# A helical minibinder against a desulfoferrodoxin domain

The surface this binder covers runs from the target's N-terminal segment, across strands bearing charged side chains, to loops that display a tyrosine and a tryptophan. The target is a desulfoferrodoxin ferrous iron-binding domain-containing protein from Candidatus Portnoybacteria, and the 92-residue binder meets it with helices 3 and 4.

Target sequence: MLISFPENPEKLTAFEKMHIPAVWLLGSQIKVTVGEKPHLMMPNHFIEWIELYDGEECLARVELRPQQKAEFIVDIGGRVGYFKARALCSQHGLWQSGWR

Starting binder sequence: NELKRLFEELFKVFEEVIRVMERKGHNAAKFRAKLERLKRIVERGLNEENMEKVYNVIESIGKLAFKYGLSGFLNKIERIQMRIANAFKRLQ

Modelled complex:
Amino acid sequence: MLISFPENPEKLTAFEKMHIPAVWLLGSQIKVTVGEKPHLMMPNHFIEWIELYDGEECLARVELRPQQKAEFIVDIGGRVGYFKARALCSQHGLWQSGWR
Amino acid sequence: NELKRLFEELFKVFEEVIRVMERKGHNAAKFRAKLERLKRIVERGLNEENMEKVYNVIESIGKLAFKYGLSGFLNKIERIQMRIANAFKRLQ
Repeated sequence: MLISFPENPEKLTAFEKMHIPAVWLLGSQIKVTVGEKPHLMMPNHFIEWIELYDGEECLARVELRPQQKAEFIVDIGGRVGYFKARALCSQHGLWQSGWR
Repeated sequence: NELKRLFEELFKVFEEVIRVMERKGHNAAKFRAKLERLKRIVERGLNEENMEKVYNVIESIGKLAFKYGLSGFLNKIERIQMRIANAFKRLQ
């Protein structure tokens, strides 16, 4: 499954802001939300999972249900990495953050 | 064509990263191996499966650039990757 990318990274649409994960570095933790604008979590339209990567290494994955918020927190200790998050929308495909 | 031009642009950026690594005295062998793998994938022709491999190689190259303190290249690599992905999507 191919990653979806914004048409213009300098001017994201509301649709893109709901799908592109946001990565927050919070000391020893990373919080990932999908997206900058909260995505709906409905039975037929929701974020199915979120993954956190360092390069091509998957550090963590959460599988989500419609009753849950589209987010998770990962303890990374003192790790310094090339972090990106990926998220799958049930209707709108696979999305990836920029690097943090 | 647009895809070919975009990949040529990406390869030039990766070659510049290698040149900077070498001027700083770093061993760029892993970076060169990944770049050569990327070139071979692109030469074989692009489809969805090969594009997934392309993205994985780009991410691994990005990690290497980050590891060696060359983060200044990362925004440019990401912009070119996005343009490649959108150009490929238009051909599907």

Every structure here, and every gain, loss or tie, is a computational estimate and not a measurement. Each candidate carries mutations in the binder and is compared with the parent sequence, the best design up to that point.

## The N-terminal segment and the aromatic patch

Problem: What happens when helix 3 takes both Glu48→Gln and Ser60→Thr?

Solution: The candidate underperforms badly in silico. In the parent, Glu48 rests against target Leu2 and Ser60 against target Glu56. Removing a charge and adding a methyl group look like mild changes, yet no reliable binding arrangement emerges, and the old contacts do not explain why.

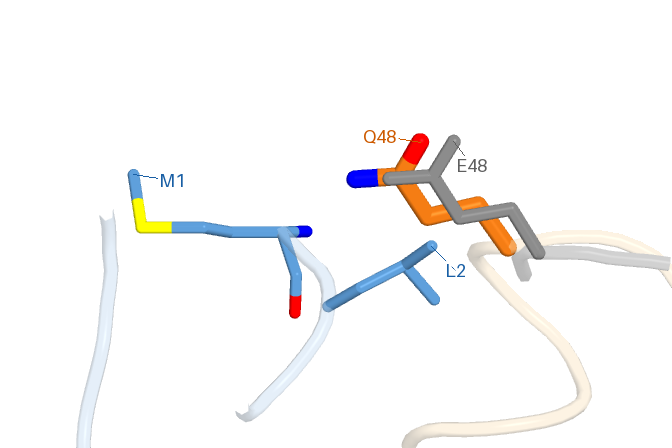
Glu48→Gln beside target Met1 and Leu2, with the old side chain gray, the new one orange and target residues blue. Throughout, dashed lines are the polar contacts of just the one model drawn; the text counts only contacts that most of the models share.

Problem: How does Phe66→Ala, in helix 3, compare?

Solution: It is far inferior by the score. Phe66 covers target Val80, Gly81, Tyr82 and Trp99, whereas alanine makes no lasting contact. The salt bridge from binder Glu78 to target Lys84 also disappears. The ring probably supplies nonpolar surface that helps seat both helices.

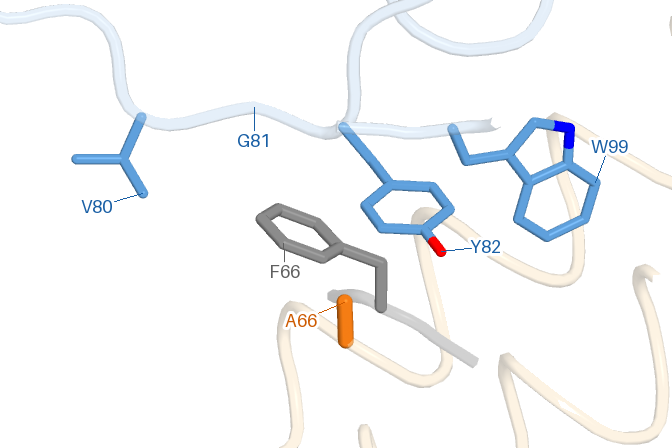
Phe66→Ala with target Val80, Gly81, Tyr82 and Trp99.

Problem: What follows from Gly62→Gln in helix 3 with Leu74→Met in helix 4?

Solution: The pair falls far below the parent sequence. Gly62 only grazes target Tyr82, while Leu74 lies against target Tyr82 and Trp99. The candidate cannot be placed with confidence. Crowding near the tyrosine is plausible, but neither mutation can be singled out.

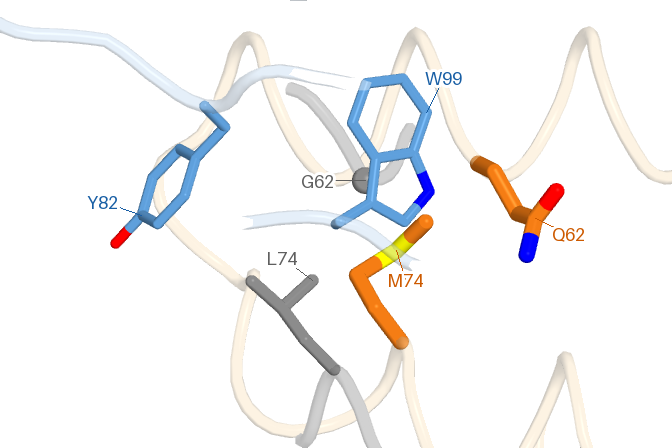
Leu74→Met and Gly62→Gln near target Tyr82 and Trp99.

Problem: What does Glu52→His do in helix 3?

Solution: It outperforms the parent in silico and is carried forward. Histidine keeps the glutamate's hydrogen bond to the backbone of target Met1 and also nestles against that residue. A ring that offers both a polar atom and a flat face seems to suit this end of the target.

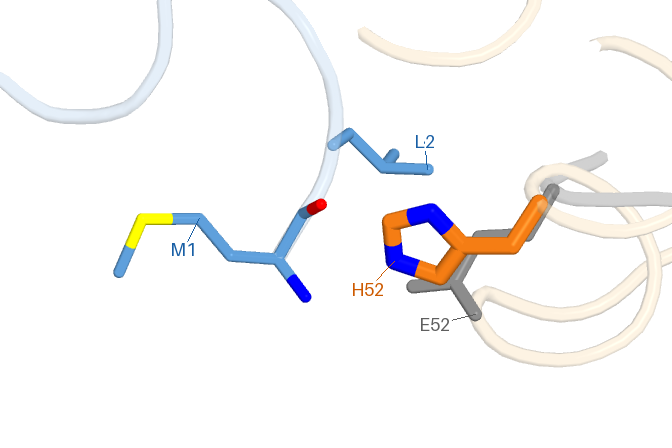
Glu52→His beside target Met1 and Leu2.

## The charged face and the proline-bearing loop

Problem: How does helix 4 respond to Arg79→Phe with Ala85→Leu?

Solution: The result is markedly inferior. In the parent, binder Arg79 forms a salt bridge with target Glu10, and Ala85 sits against target Phe5. The candidate has no dependable docked structure. The lost charge pair, the added bulk, or both may be responsible.

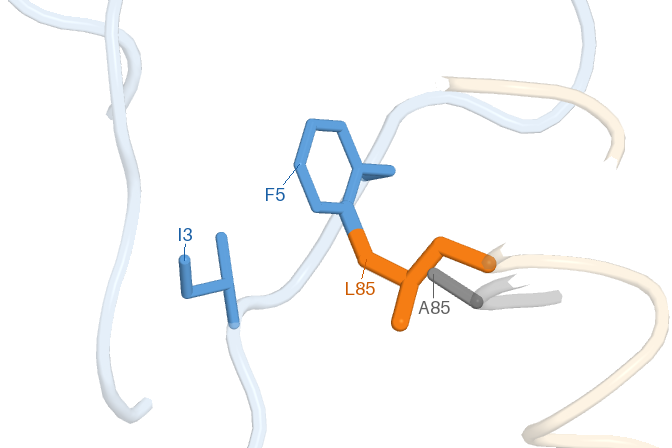
Ala85→Leu near target Ile3 and Phe5.

Problem: Where does Gly62→Ile combined with Glu78→Trp, in helix 4, leave the design?

Solution: It lands far behind the parent. Glu78 pairs with target Lys84, touches target Gly98 and Trp99, and hydrogen-bonds to the latter's backbone. Tryptophan cannot supply that charge, and isoleucine adds bulk near target Tyr82. With the complex unresolved, their effects cannot be separated.

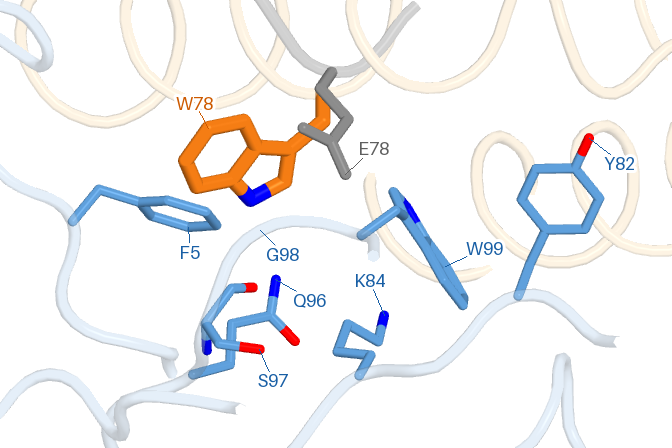
Glu78→Trp among target residues including Tyr82, Lys84, Gly98 and Trp99.

Problem: What comes of Lys63→Arg in helix 3?

Solution: It underperforms by a wide margin, and its placement is uncertain. Lys63 lies along target Tyr82 and forms a salt bridge with target Asp54. Arginine keeps the positive charge, so its longer reach and broad guanidinium group are the likelier difficulty.

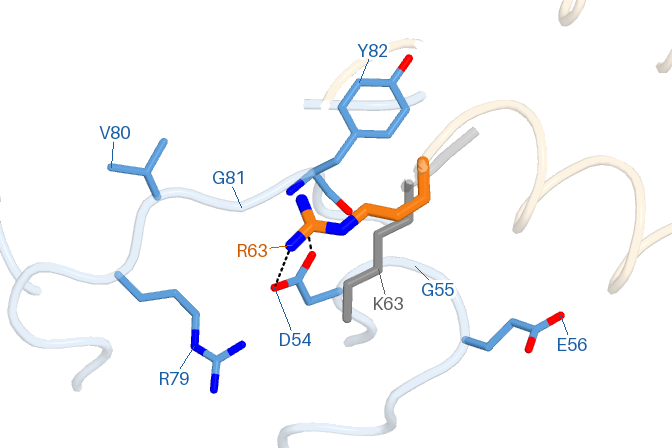
Lys63→Arg among target residues including Asp54, Arg79 and Tyr82.

Problem: How do Glu48→Phe and, in helix 4, Met82→Trp fare together?

Solution: They are much inferior by the score. In this parent, Glu48 hydrogen-bonds to the backbone of target Met1 and Leu2; phenylalanine keeps only a nonpolar contact with Leu2. Tryptophan meets the same target Phe5, Pro6 and Pro9 as methionine does. The lost hydrogen bonds are a reasonable suspect, though the pairing prevents a verdict.

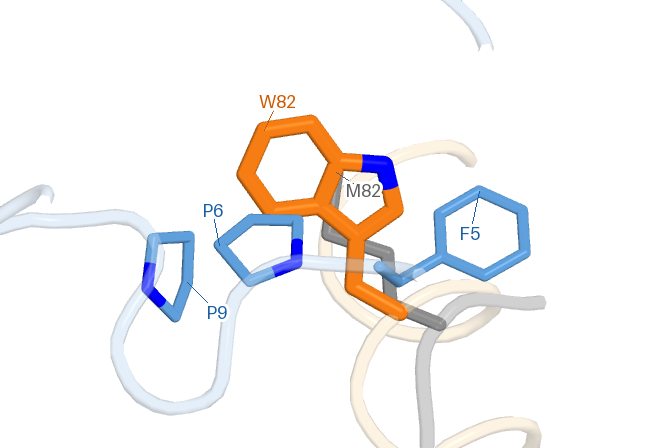
Met82→Trp against target Phe5, Pro6 and Pro9.

## Around target Lys84 and Trp99

Problem: What is the effect of reversing a charge with Glu78→Lys?

Solution: The candidate underperforms in silico. Lysine still touches target Trp99 and hydrogen-bonds to its backbone, but the salt bridge to target Lys84 is gone. The binder shifts, bringing its Lys34 and Arg37 into salt bridges with target Glu56. These apparently do not make up for losing the acid at position 78.

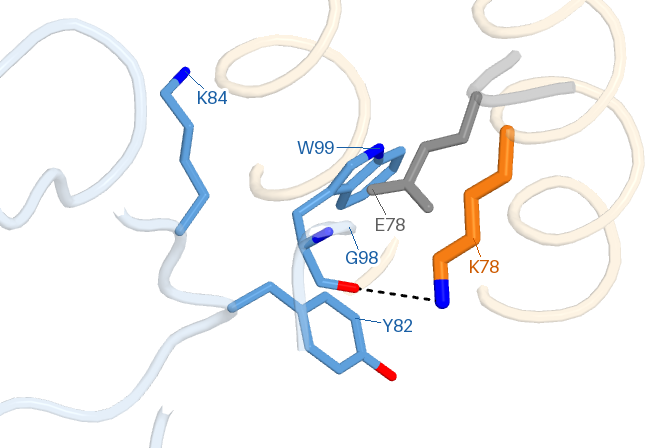
Glu78→Lys with target Tyr82, Lys84, Gly98 and Trp99.

Problem: And what of Leu74→Tyr?

Solution: It is inferior to the parent. Tyrosine retains leucine's contacts with target Tyr82 and Trp99 and adds a hydrogen bond to the Trp99 backbone. Farther off, however, binder Met51 leaves target Leu2 and binder His52 stops resting against target Met1. The larger ring may improve its own surroundings at the expense of the overall fit.

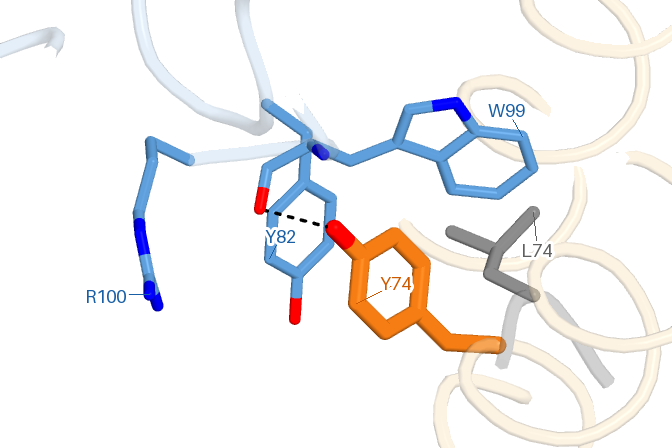
Leu74→Tyr with target Tyr82, Trp99 and Arg100.

Problem: What happens when two acids are shortened, Glu59→Asp in helix 3 and Glu78→Asp?

Solution: This candidate is superior by the score and becomes the parent sequence. Both aspartates keep their salt bridges to target Lys84. Asp59 still hydrogen-bonds to target Gln96, and Asp78 to the backbone of target Trp99, while binder Gln81 gains a hydrogen bond to target Lys84. Shorter side chains may hold the same charges with less flexibility to give up, but the credit belongs to the pair.

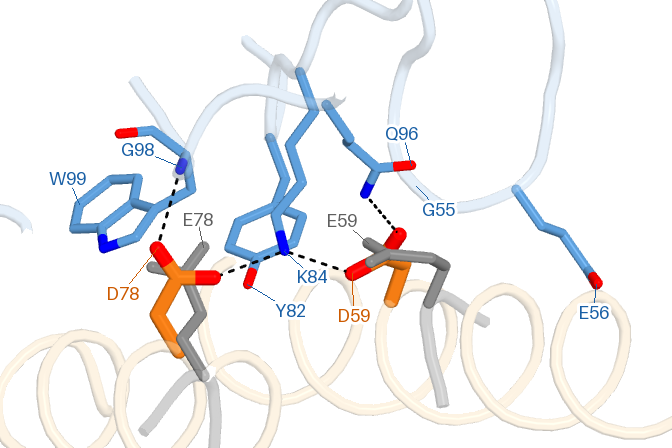
Glu59→Asp and Glu78→Asp around target Lys84, Gln96 and Trp99.

## Along the target's N-terminal loop

Problem: How does Tyr55→Met in helix 3 perform alongside Arg79→Tyr?

Solution: It underperforms heavily. Tyr55 lies over target Ile3 and Phe5, whereas the methionine turns up against target Trp99, suggesting a rearranged complex. Tyrosine at binder position 79 loses both the contact with target Pro9 and the salt bridge to target Glu10. Either mutation could drive the decline.

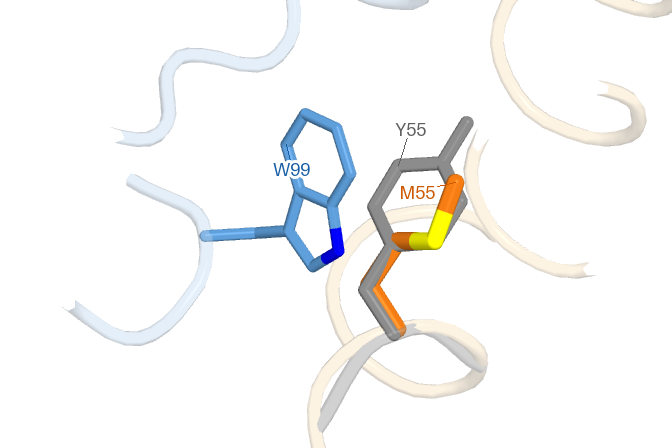
Tyr55→Met with target Trp99, the old binder laid onto the new pose.

Problem: What does Asn86→Asp, in helix 4, bring?

Solution: The candidate is far inferior, with no trustworthy position on the target. Asn86 hydrogen-bonds to the backbone of target Pro6 and touches target Glu7. Proline's backbone can only accept a hydrogen bond, and a charged aspartate cannot donate one. Repulsion from the glutamate probably adds to the cost.

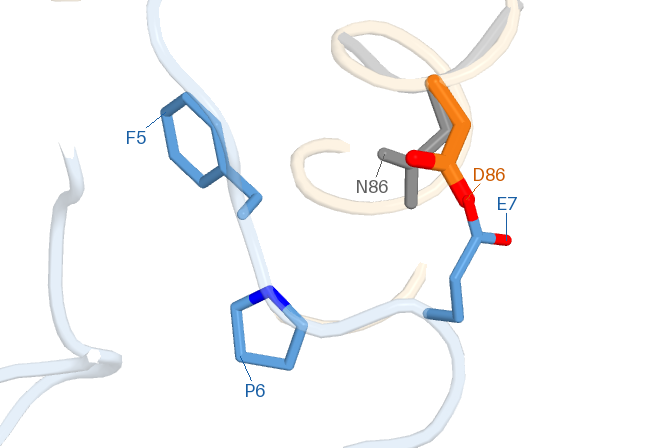
Asn86→Asp near target Phe5, Pro6 and Glu7, the variant laid onto the earlier design's pose.

## The surroundings of target Tyr82 and Phe5

Problem: How do Lys67→Arg in helix 3 and Asn75→Arg in helix 4 compare?

Solution: Together they outperform the parent in silico, and both are kept. Position 67 has no persistent target contact before or after. Arg75 gives up asparagine's hydrogen bond to target Trp99 and only brushes target Trp99 and Arg100. Elsewhere, binder Lys63 switches its salt bridge from target Asp54 to Glu57, binder Met82 reaches target Gly98, and binder Asp59 loses its hydrogen bond to target Gln96. These contacts offer no clear explanation for the gain.

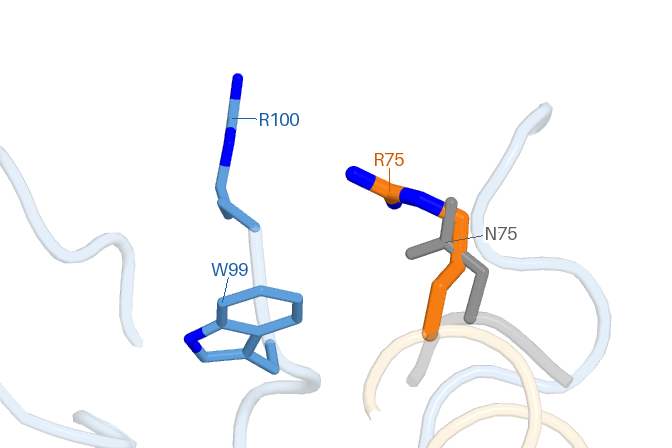
Asn75→Arg near target Trp99 and Arg100.

Problem: What results from Gly62→Met with Ala85→Gly?

Solution: The combination underperforms. Met62 now presses against target Tyr82, while binder Leu74 loses its contact with that ring. Gly85, lacking alanine's methyl group, merely skims target Ile3 and Phe5. This candidate alone cannot tell us which change matters.

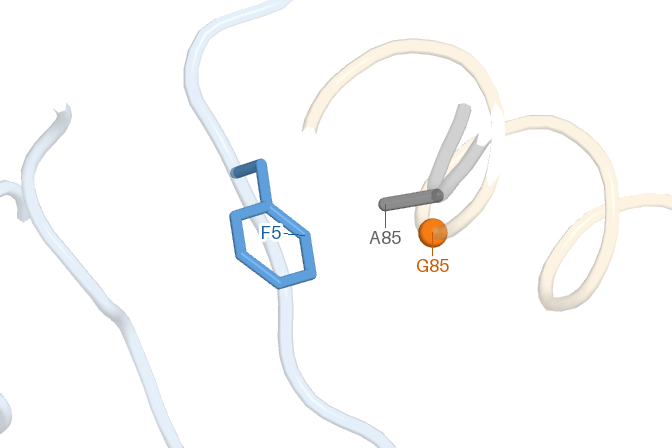
Ala85→Gly beside target Phe5.

Problem: How does Gly62→Met behave by itself?

Solution: It is inferior by the score. Again methionine reaches target Tyr82, which glycine hardly meets, and again binder Leu74 loses the ring. The new side chain seems to displace an existing contact, so the space beside glycine may not be free to fill.

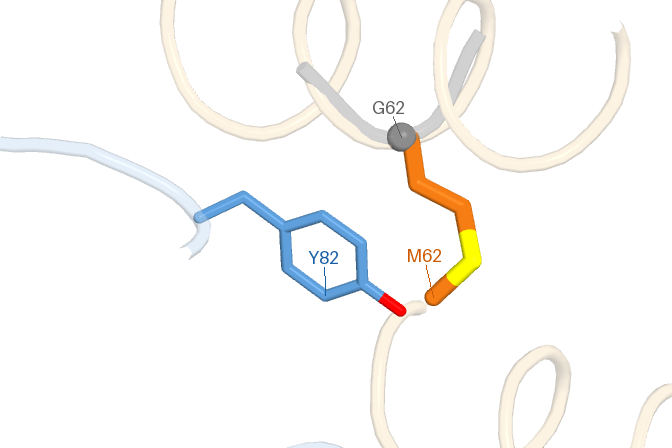
Gly62→Met beside target Tyr82.

Problem: What if Gly62→Met is joined by Lys63→Arg?

Solution: The candidate underperforms severely and yields no credible complex. In the current parent, Lys63 touches target Asp54 and Gly55 and pairs with target Glu57, close to the like charge of target Arg79. Methionine alone costs less, and arginine alone is very costly in an earlier parent, so arginine probably accounts for the extra drop.

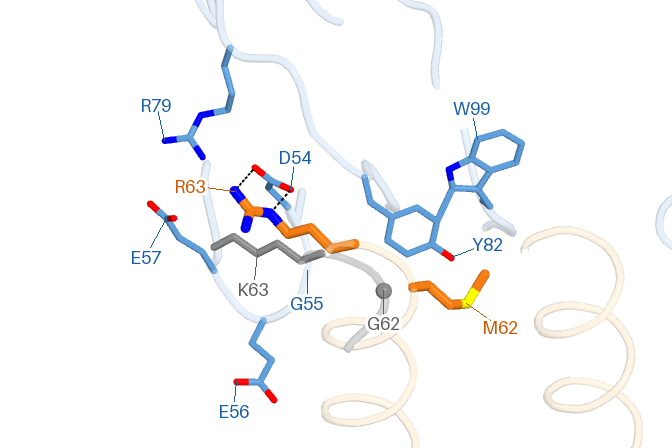
Lys63→Arg and Gly62→Met among target residues including Asp54, Glu57, Arg79 and Tyr82.

Problem: What does Ala85→Gly do by itself?

Solution: It is about level with the parent, which stays in place. The contact with target Phe5 becomes faint, and binder Asn56 gains a hydrogen bond to target Arg86. The methyl group appears dispensable, which points to Gly62→Met as the main cost when the two are combined.

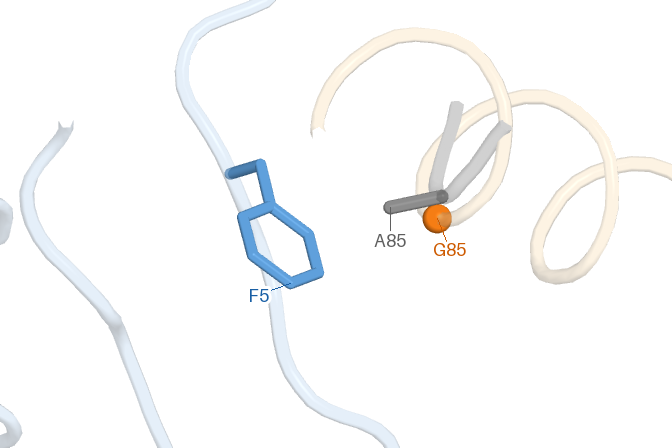
Ala85→Gly on its own, beside target Phe5.

Problem: How does the design take Phe66→Trp?

Solution: It is far inferior by the score. Tryptophan contacts target Val80 and Gly81, just as phenylalanine does in this parent. Binder Lys63 loses its salt bridge to target Glu57, although binder Lys34 and Arg37 gain bridges to target Glu56. Since alanine also does poorly here, the site seems to need a ring of about phenylalanine's size.

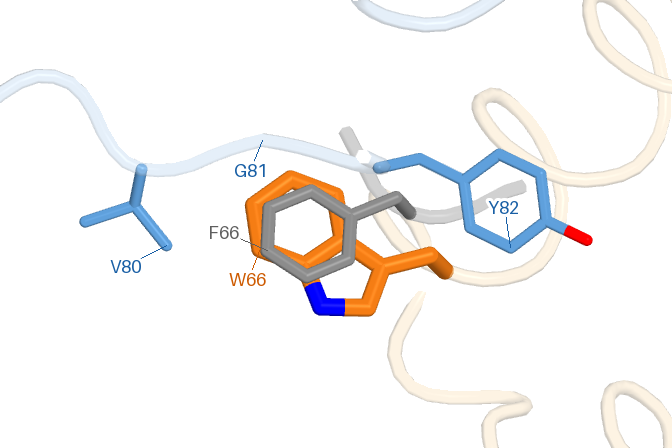
Phe66→Trp against target Val80, Gly81 and Tyr82.

## What this target wants from a binder

The best design carries Glu52→His, Glu59→Asp, Lys67→Arg, Asn75→Arg and Glu78→Asp. It far outperforms the starting sequence in silico, and its interface is predicted with confidence.

Final binder sequence: NELKRLFEELFKVFEEVIRVMERKGHNAAKFRAKLERLKRIVERGLNEENMHKVYNVIDSIGKLAFRYGLSGFLRKIDRIQMRIANAFKRLQ

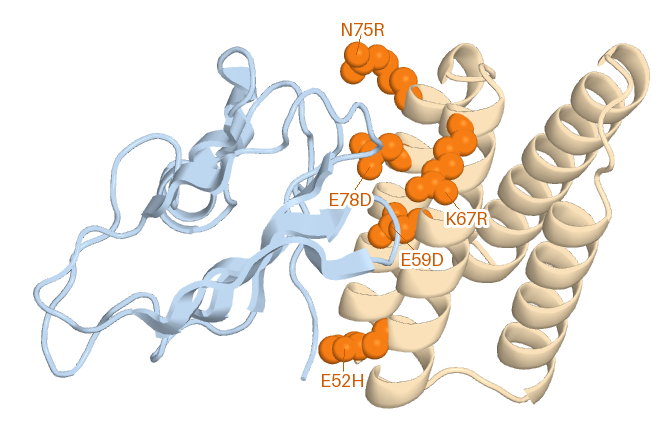
The whole final complex, with the target pale blue, the binder pale orange and side chains that differ from the start as orange spheres.

Across the target's strands, the predictions favor acids at binder positions 59 and 78 flanking target Lys84, with the aspartate pair ahead of the glutamates. Position 63 favors lysine over arginine beside target Asp54 and Glu57. At the neighboring loops, they favor Phe66 over target Val80 and Gly81, Leu74 against target Tyr82 and Trp99, and glycine at 62. The arginines at 67 and 75 help as a pair, for unclear reasons.

Along the target's N-terminal segment, the predictions favor histidine at binder position 52 and a hydrogen-bond donor, asparagine, at 86. Binder Glu48, Tyr55, Arg79 and Met82 also carry this part of the modelled interface, though each is changed only alongside another mutation. Position 85 accepts alanine or glycine.

The changes to avoid, by these estimates, are a positive charge at binder position 78, a negative one at 86, arginine at 63, a much smaller or larger residue at 66, and extra bulk at 62 or 74. On this surface, a new contact can leave the design worse off when established ones are lost along with it.